Biochemist: One residue stands out on this target: an arginine in a strand, just ahead of the Gly-Gly-Glu-Glu-Phe motif. The target is a GGDEF domain-containing protein from Mycolicibacterium, and the binder is an antibody Fv, with heavy chain HC and light chain LC. Numbers run straight along each chain as shown.

Target: MVADIDHFKAVNDTAGHSGGDKVLIAFARVLIDAVGDGQPVGRIGGEEFAVLLAGTGLDAAVACAENIRTRVSAQTVDLSGGIASFTASFGIASGAAQSQLTHLVESADKALYKAKAAGRNQVSVGY

Starting antibody, HC then LC: VH: QVQLVESGPGLVQPSQSLSITCTVSGFSLEIYQMHWVRQSPGKGLEWLGVIDLARRAEYNAAFISRLSITKDNSKSQVFFKMNSLQPNDTAVYYCDRDIYFPSGADYWGQGTLVTVSA VL: DVLMTQSPLSLPVSLGDQASISCRSSQTVKLYFGLDALEWYLQKPGQSPKLLIYKASDRFYGVPDRFSGSGSGTDFTLKISRVEAEDLGVYYCFQGFQYPFTFGGGTKLEIK

This is the structural model for those sequences.
């Protein structure tokens, strides 16, 4: 699973890097709470996150991503004395247990591009 | 204002355990991965492991049987423990902040020298 | 493991010279979207390594434009267009493509 915070540049432009960090922390907390302990979670870009959902079927991974997406959209973050909300877009790919991580990340990132092109704030699945 | 400071014992006896604490400031461990690297005259720079946002650690296979990396986000601390030290484990030990995958570290601590007596 | 081979091991220069350092990986370090998981560090005497170049060619914040990285896949080059005294030290390449992450053996840039 790969996720990207929608319009993150605009957050940094209006609230500075300190405001951007608050949004990143709020997202990371929802992400980690939803996927649970022991699953690999990392950043692969300034506003882009990756999760390996080991032992998880594709339908369950999509349901997890949708749960995260809806919880994120309900978040509010205090940015420089103002309250803000944000959304994220998600790409899902699945593979065999011996699949290379870089190939899984690439497939999920292609699916993420589809989600962003389709209007953001959604989950897309790829190969 | 990003800072990383390693704190360790300096001298360790053979077969003892090593514990190092990395204290960070200017960023949150909730959104940055942290790596451990050591530097020795015989082997140069060696990557030891990483701890991710969800507290999952990945270790260099050469060290996996004796290495543990943990963290406490509220204290801004990363903990490094290595068991069964031998003289060839003498090195400067660094914690560093991952810039993000597929990249290495943008900020390194000053390092702490650990000497294992012969 | 991905073996990172640097050459030369030592590079004596005069100030103002151009310097060129090679790094070769034992397998491709090319990631998704054509990105190369290749970095260059400078370690000055008594200091920790400092990031110069990431993604094979991108300069890190505050790094002078006399430093440039090039190459793709398995063959990479760091160039310094005009060597200054502050550029002296040991240069390391690094791959962040595959665990365990690995460093090159280093290249010492020193005055002739």
């Amino acid at each position: 699973m790969v996720a990207d915070i929608d319009h993150f540049k605009a957050v940094n432009d209006t609230a500075g890097h300190s405001g951007g960090d608050k949004v990143l922390i709020a997202f990371a907390r929802v992400l980690i709470d939803a996927v649970g302990d022991g699953q690999p979670v990392g950043r692969i870009g300034g506003e882009e996150f990756a999760v390996l959902l080991a032992g998880t079927g594709l339908d369950a991974a999509v349901a997890c991503a949708e749960n995260i997406r809806t919880r994120v959209s309900a978040q509010t973050v205090d940015l420089s004395g103002g309250i803000a909300s944000f959304t994220a877009s998600f790409g899902i790919a699945s593979g065999a247990a011996q699949s290379q991580l870089t190939h899984l990340v690439e497939s999920a990132d292609k699916a993420l591009y589809k989600a962003k092109a389709a209007g953001r704030n959604q989950v897309s699945v790829g190969y | 204002q990003v800072q990383l400071v390693e704190s360790g014992p300096g001298l360790v006896q053979p077969s003892q355990s090593l514990s190092i604490t990395c204290t960070v400031s200017g960023f949150s461990l909730e959104i940055y991965q942290m790596h451990w690297v050591r530097q020795s005259p015989g082997k140069g720079l060696e990557w030891l492991g990483v701890i991710d946002l969800a507290r999952r650690a990945e270790y260099n296979a050469a060290f996996i049987s004796r290495l543990s990396i943990t963290k406490d986000n509220s204290k801004s601390q990363v903990f490094f423990k290595m068991n069964s030290l031998q003289p060839n484990d003498t090195a400067v030990y660094y914690c560093d902040r991952d810039i993000y995958f597929p990249s290495g570290a943008d900020y390194w601590g000053q390092g702490t020298l650990v000497t294992v007596s012969a | 493991d991905v073996l990172m081979t640097q050459s030369p091991l030592s590079l004596p220069v005069s100030l103002g010279d151009q310097a060129s350092i090679s790094c070769r990986s034992s397998q491709t370090v090319k990631l998704y979207f054509g990105l190369d998981a290749l970095e260059w560090y400078l370690q000055k005497p008594g200091q920790s390594p400092k990031l110069l170049i990431y993604k094979a060619s991108d300069r890190f914040y505050g790094v002078p434009d006399r430093f440039s990285g090039s190459g793709s896949g398995t063959d990479f080059t760091l160039k310094i267009s005009r060597v200054e005294a502050e550029d002296l030290g040991v240069y390391y390449c690094f791959q962040g493509f595959q665990y365990p992450f690995t460093f090159g053996g280093g290249t010492k840039l020193e005055i002739k």

How does this first parent sit on that arginine?

Structural biologist: The arginine is target Arg43. HC Ile31 and HC Phe101 reach it with backbone hydrogen bonds, and HC Tyr100 packs against it. Nearby, HC Asp52 meets target Val41, HC Glu30 pairs with target Arg29, and LC Tyr32 and LC Phe33 touch the helix carrying Val105 and Asp109. Everything here, structures and outcomes alike, is computed by a prediction model; no experiment has tested it.

Biochemist: Take HC Asp52Thr, Tyr100Ile and Phe101Met together. Would that mutant bind the target weaker than the parent, or stronger?

Structural biologist: Weaker, by prediction, so the parent stays. Asp52's side chain hydrogen-bonds to the backbone of Val41; Thr52 only grazes that residue. Ile100 still packs on Arg43, Ile44 and Gly45 but leaves Gly46, and Met101 keeps Ile44 while losing the backbone hydrogen bond with Arg43. HC Ala54 and Arg55 gain contacts with Gly38 and Asp37. The lost hydrogen bonds probably outweigh these, though three mutations at once can't be ranked.

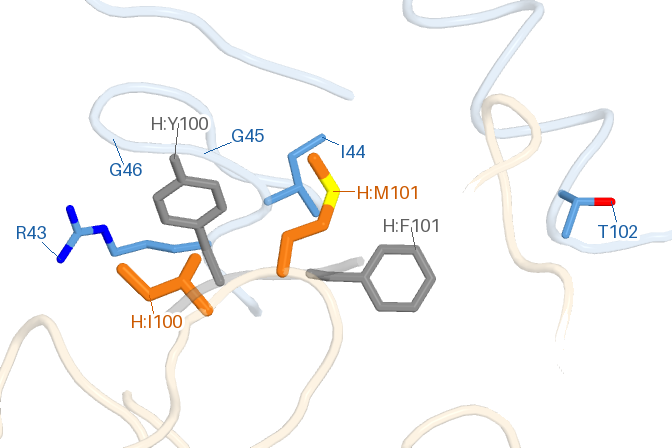
HC Tyr100Ile and Phe101Met near target Arg43, Ile44, Gly45 and Gly46, with the old side chains gray, the new ones orange and the target's residues blue. Each close-up shows one of several predicted models, with close polar atoms joined by dashes; the description keeps to bonds found in a majority of the models.

Biochemist: If we make HC Asp52Glu with LC Tyr32Val, do we lose affinity?

Structural biologist: No, predicted affinity is about the same, and the parent stays. Glu52 has the same charge as Asp52 but is longer, and it loses the hydrogen bond to Val41, merely brushing Gln39, Pro40 and Val41. On the LC, Val32 keeps Tyr32's packing on Val105 and adds Thr102. New contacts from HC Ala54, Arg55 and Arg56 to Gly38, Asp37 and Gln39 may make up the difference.

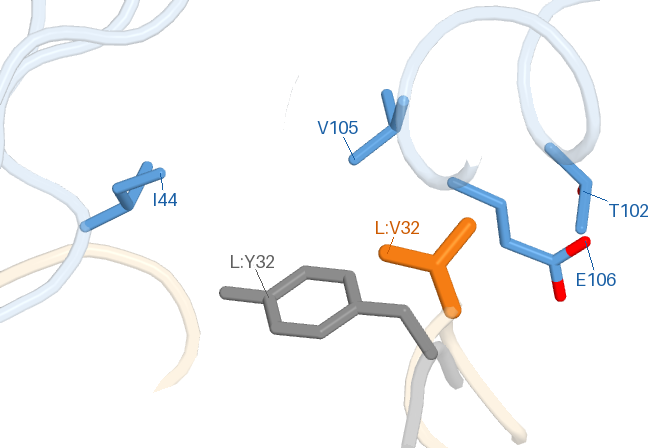
LC Tyr32Val beside target Ile44, Thr102, Val105 and Glu106.

Biochemist: Is binding gained or reduced with HC Glu30Asp plus LC Tyr32His?

Structural biologist: Reduced, according to the model; the parent is unchanged. Asp30 keeps the salt bridge with target Arg29, so nothing obvious is lost there. His32 hydrogen-bonds to Thr102 and packs on Thr102, His103 and Glu106, but it gives up Val105, and neighboring LC Phe33 loses Asp109. A more polar ring may suit the greasy Val105 side less well, though the paired mutation leaves that open.

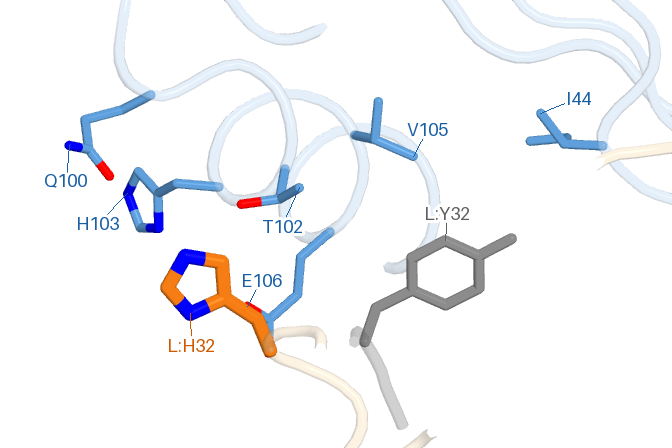
LC Tyr32His with target Thr102, His103, Val105 and Glu106 among the residues drawn.

Biochemist: Now a single mutation, HC Arg56His. Weaker than the parent, or stronger?

Structural biologist: Stronger, the prediction says, and this mutant becomes the parent. Arg56 packs on Gly38 and Pro40 in the target's loop. His56 keeps both contacts, and its side chain adds a hydrogen bond to the backbone of Gly38. That extra bond is the likely reason, and with only one mutation the credit belongs to this position.

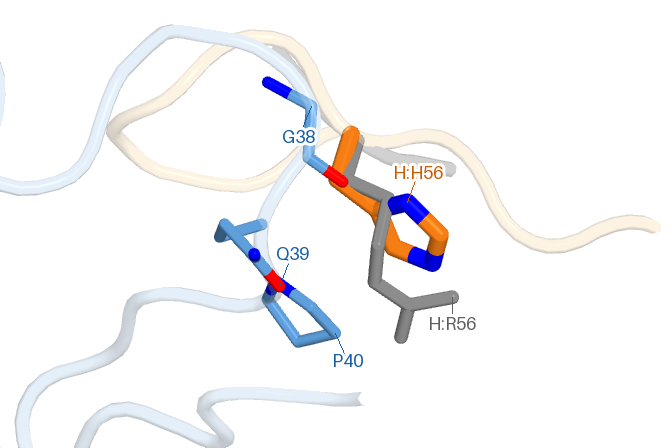
HC Arg56His at target Gly38, Gln39 and Pro40.

Biochemist: On that new parent, if we make HC Asp52Thr, LC Leu31Glu and LC Tyr32Thr, does affinity fall?

Structural biologist: Yes, it is predicted to fall, and the His56 parent stands. Thr52 again loses the hydrogen bond to Val41's backbone. Leu31 was only grazing Thr102, and Glu31 has no steady contact. Thr32 hydrogen-bonds to the backbone of Thr102 and packs on Thr102 and Glu106, but Tyr32's packing on Val105 is gone, as is LC Phe33's backbone hydrogen bond to Glu106. Threonine is probably too small to replace the aromatic ring, though the shares can't be separated.

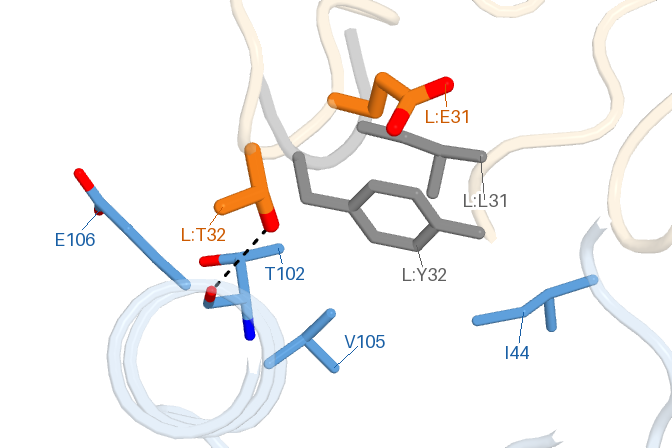
LC Leu31Glu and Tyr32Thr near target Ile44, Thr102, Val105 and Glu106.

Biochemist: Is binding gained or reduced with HC Ile31Thr and Phe101Leu?

Structural biologist: Reduced, in the prediction, so no change of parent. Ile31 packs on Asp21, Leu24 and Ile25; Thr31 keeps the two greasy residues and the backbone hydrogen bond to Arg43 but drops Asp21. Leu101 loses its own backbone hydrogen bond with Arg43 and just grazes Ile44. Less greasy surface at 31 and the lost bond at 101 are both plausible causes.

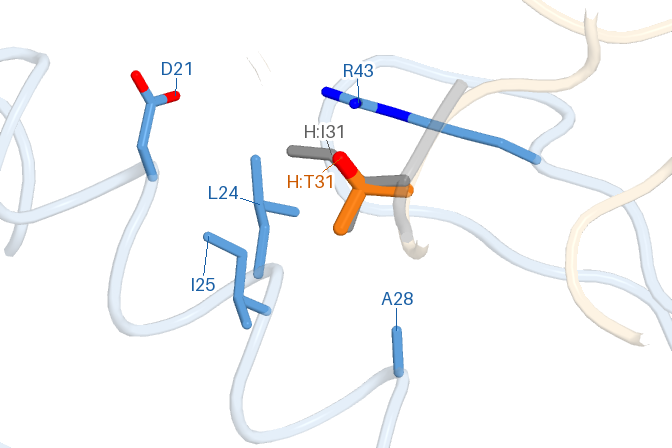
HC Ile31Thr among target Asp21, Leu24, Ile25, Ala28 and Arg43.

Biochemist: And HC Ile31Lys alone: weaker or stronger than the parent?

Structural biologist: Much weaker, by prediction; the parent holds. The model can't place this mutant with confidence, so there are no new contacts to read. The likely problem is a charged side chain where isoleucine was packing on Leu24 and Ile25. Having Asp21 close by evidently doesn't rescue it in the model.

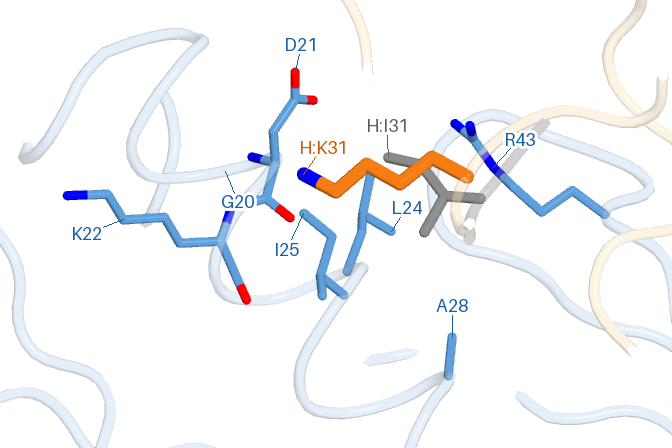
HC Ile31Lys laid onto the earlier design's pose, with target Asp21, Leu24, Ile25 and Arg43 among the residues drawn.

Biochemist: If we combine HC Ala54Gly, HC Phe101Trp and LC Phe33Arg, do we lose affinity?

Structural biologist: No, we gain it, the model predicts, and this triple mutant is the new parent. Gly54 gives up Ala54's packing on Ile32 and Val41 but keeps the backbone hydrogen bond with Gly38. Trp101 keeps the one with Arg43. LC Arg33 trades Phe33's contacts with Glu106 and Asp109 for salt bridges to Glu48 and Asp109. A positive charge facing two acids is an attractive explanation, but the three mutations aren't tested apart.

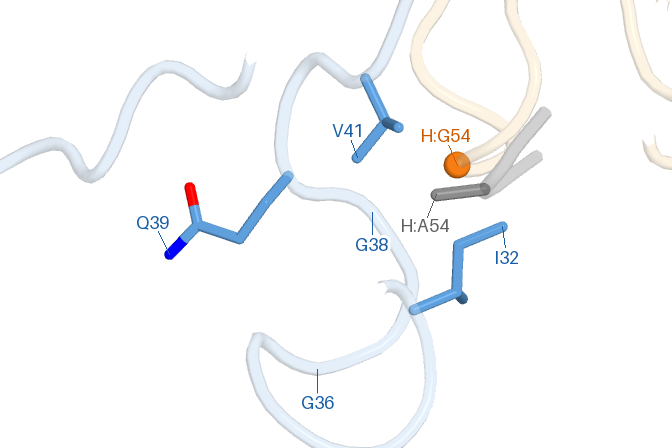
HC Ala54Gly near target Ile32, Gly36, Gly38, Gln39 and Val41.

Biochemist: Is binding gained or reduced with HC Ser28Trp and Tyr100Gln?

Structural biologist: Reduced, on the prediction, and the parent remains. Trp28 packs on Ile25 just as Ser28 does. Gln100 keeps Ile44 and Gly45 but leaves Arg43 and Gly46, while HC Gln33 and Leu53 pick up packing on Arg43. The lost tyrosine contacts are a suspect, but the contacts don't settle it.

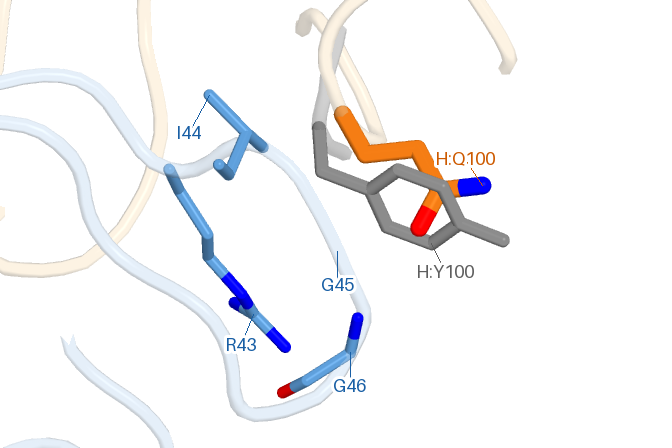
HC Tyr100Gln at target Arg43, Ile44, Gly45 and Gly46.

Biochemist: Would HC Ser28Glu with LC Tyr32Leu bind weaker or stronger than the parent?

Structural biologist: Weaker, as predicted, so the parent is kept. Glu28 still packs on Ile25, and Leu32 packs on Thr102 and Val105 but leaves Glu106. HC Glu30 gains packing on Arg29, while HC Tyr100 loses its packing on Arg43. A charge against greasy Ile25 may cost something, but the two mutations can't be told apart.

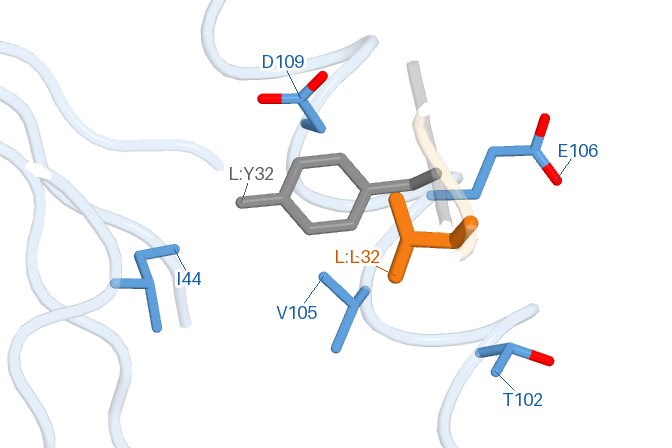
LC Tyr32Leu beside target Ile44, Thr102, Val105, Glu106 and Asp109.

Biochemist: If we make HC Gly54Ile and Arg55Ser, do we lose affinity?

Structural biologist: Yes, a large predicted loss; the parent stays. Ile54 packs on Ile32, Gly38, Gln39, Pro40 and Val41, yet the backbone hydrogen bond with Gly38 disappears. Ser55 loses Arg55's salt bridge with Asp37. Nearby, HC Gln33 and Leu53 lose hydrogen bonds to Arg43 and Val41, and His56 loses Pro40. The bulk of isoleucine probably disturbs the whole loop, so more packing at one residue doesn't mean a better interface.

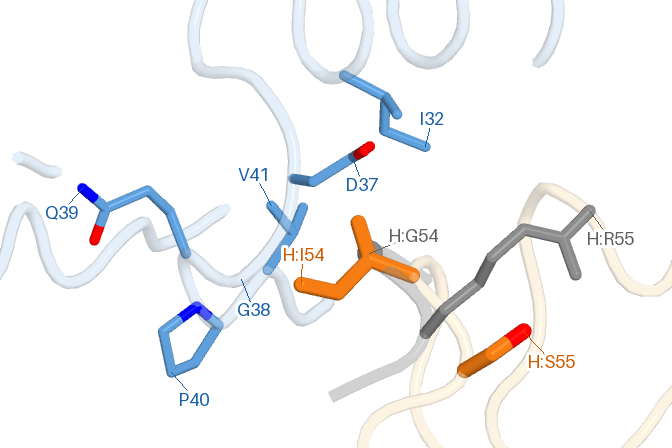
HC Gly54Ile and Arg55Ser near target Ile32, Asp37, Gly38, Gln39, Pro40 and Val41.

Biochemist: HC Ser28Trp, Arg55Pro and His56Tyr together: is binding gained or reduced?

Structural biologist: Neither; it's predicted to be about equal, and the parent is retained. Trp28 packs on Ile25 as before. Pro55 still packs on Asp37 without the salt bridge, and Tyr56 covers Gln39 as well as Pro40. HC Leu53 also gains Gly42. The added packing may offset the lost charge pair, which therefore looks dispensable in this setting.

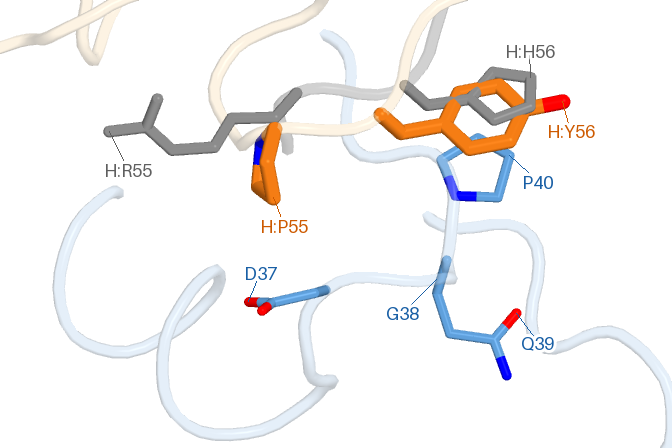
HC Arg55Pro and His56Tyr at target Asp37, Gly38, Gln39 and Pro40.

Biochemist: Would HC Asp52Gln with Tyr100Gly be weaker than the parent, or stronger?

Structural biologist: Probably neither; the two are predicted to be roughly equal, and the parent stays. Gln52 keeps both the packing on Pro40 and Val41 and the side-chain hydrogen bond to Val41's backbone, so a negative charge seems unnecessary there. Gly100 only skims Arg43, Ile44 and Gly45, but HC Tyr32 and Gln33 now pack on Arg43 and Leu53 on Gly42. That weakens the case against losing Tyr100 in the Gln100 mutant.

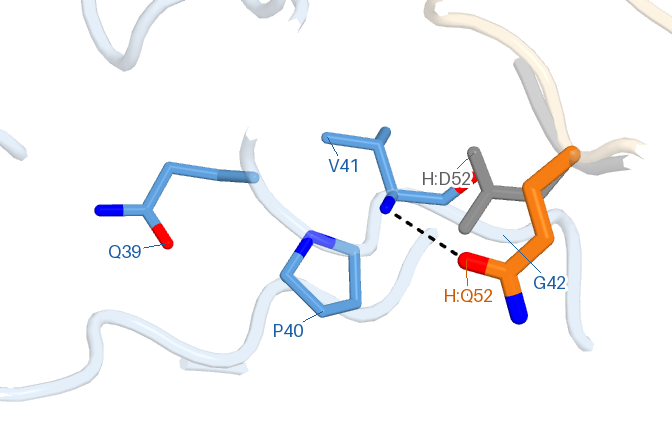
HC Asp52Gln with target Gln39, Pro40, Val41 and Gly42.

Biochemist: If we make HC Ile99Glu and LC Tyr32Phe, does affinity fall?

Structural biologist: No, it rises in the prediction, and this mutant becomes the parent. Ile99 barely meets Arg43; Glu99 packs on it and forms a salt bridge. LC Phe32 keeps Val105 and Glu106, adds Ile44 and Thr102, and gains a backbone hydrogen bond to Thr102. HC Gln33 loses its hydrogen bond to Arg43's backbone. Opposite charges at Arg43 and a greasier ring on the LC both fit the gain, but their shares are unknown.

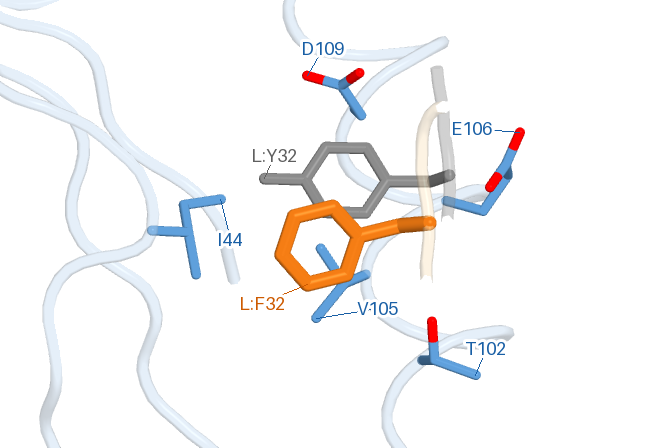
LC Tyr32Phe among target Ile44, Thr102, Val105, Glu106 and Asp109.

Biochemist: So which design ends up best?

Structural biologist: That last mutant. It carries HC Ala54Gly, Arg56His, Ile99Glu and Phe101Trp, with LC Tyr32Phe and Phe33Arg. It is predicted to bind far better than the starting antibody, and its modelled interface is confident.

Best design, HC then LC: VH: QVQLVESGPGLVQPSQSLSITCTVSGFSLEIYQMHWVRQSPGKGLEWLGVIDLGRHAEYNAAFISRLSITKDNSKSQVFFKMNSLQPNDTAVYYCDRDEYWPSGADYWGQGTLVTVSA VL: DVLMTQSPLSLPVSLGDQASISCRSSQTVKLFRGLDALEWYLQKPGQSPKLLIYKASDRFYGVPDRFSGSGSGTDFTLKISRVEAEDLGVYYCFQGFQYPFTFGGGTKLEIK

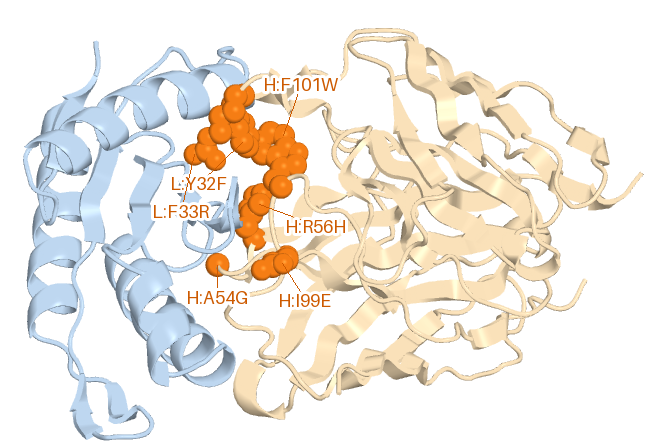
The whole complex, with the target pale blue, the antibody pale orange and the side chains that differ from the start shown as orange spheres.

Biochemist: What does this target want from a binder?

Structural biologist: The predictions favor a greasy side chain at HC 31, against Leu24 and Ile25; lysine there is the clearest thing to avoid. At HC 56 they favor histidine, which can hydrogen-bond to Gly38's backbone. HC 54 should stay small, since isoleucine came with a large loss, though alongside Arg55Ser. At HC 52, a side chain that reaches Val41's backbone looks useful: aspartate and glutamine do, while threonine appears only in weaker mutants.

Charge should match the target. An acid at HC 30 meets Arg29, glutamate at HC 99 meets Arg43, and arginine at LC 33 meets Glu48 and Asp109; the last two arrived with other mutations, so their credit is provisional. HC 101 seems to matter for its backbone bond with Arg43, and both mutants that lost it were weaker. LC 32 favors phenylalanine over Val105; valine held level, while histidine, threonine and leucine all sat in weaker combinations. HC 28 and HC 100 remain unresolved.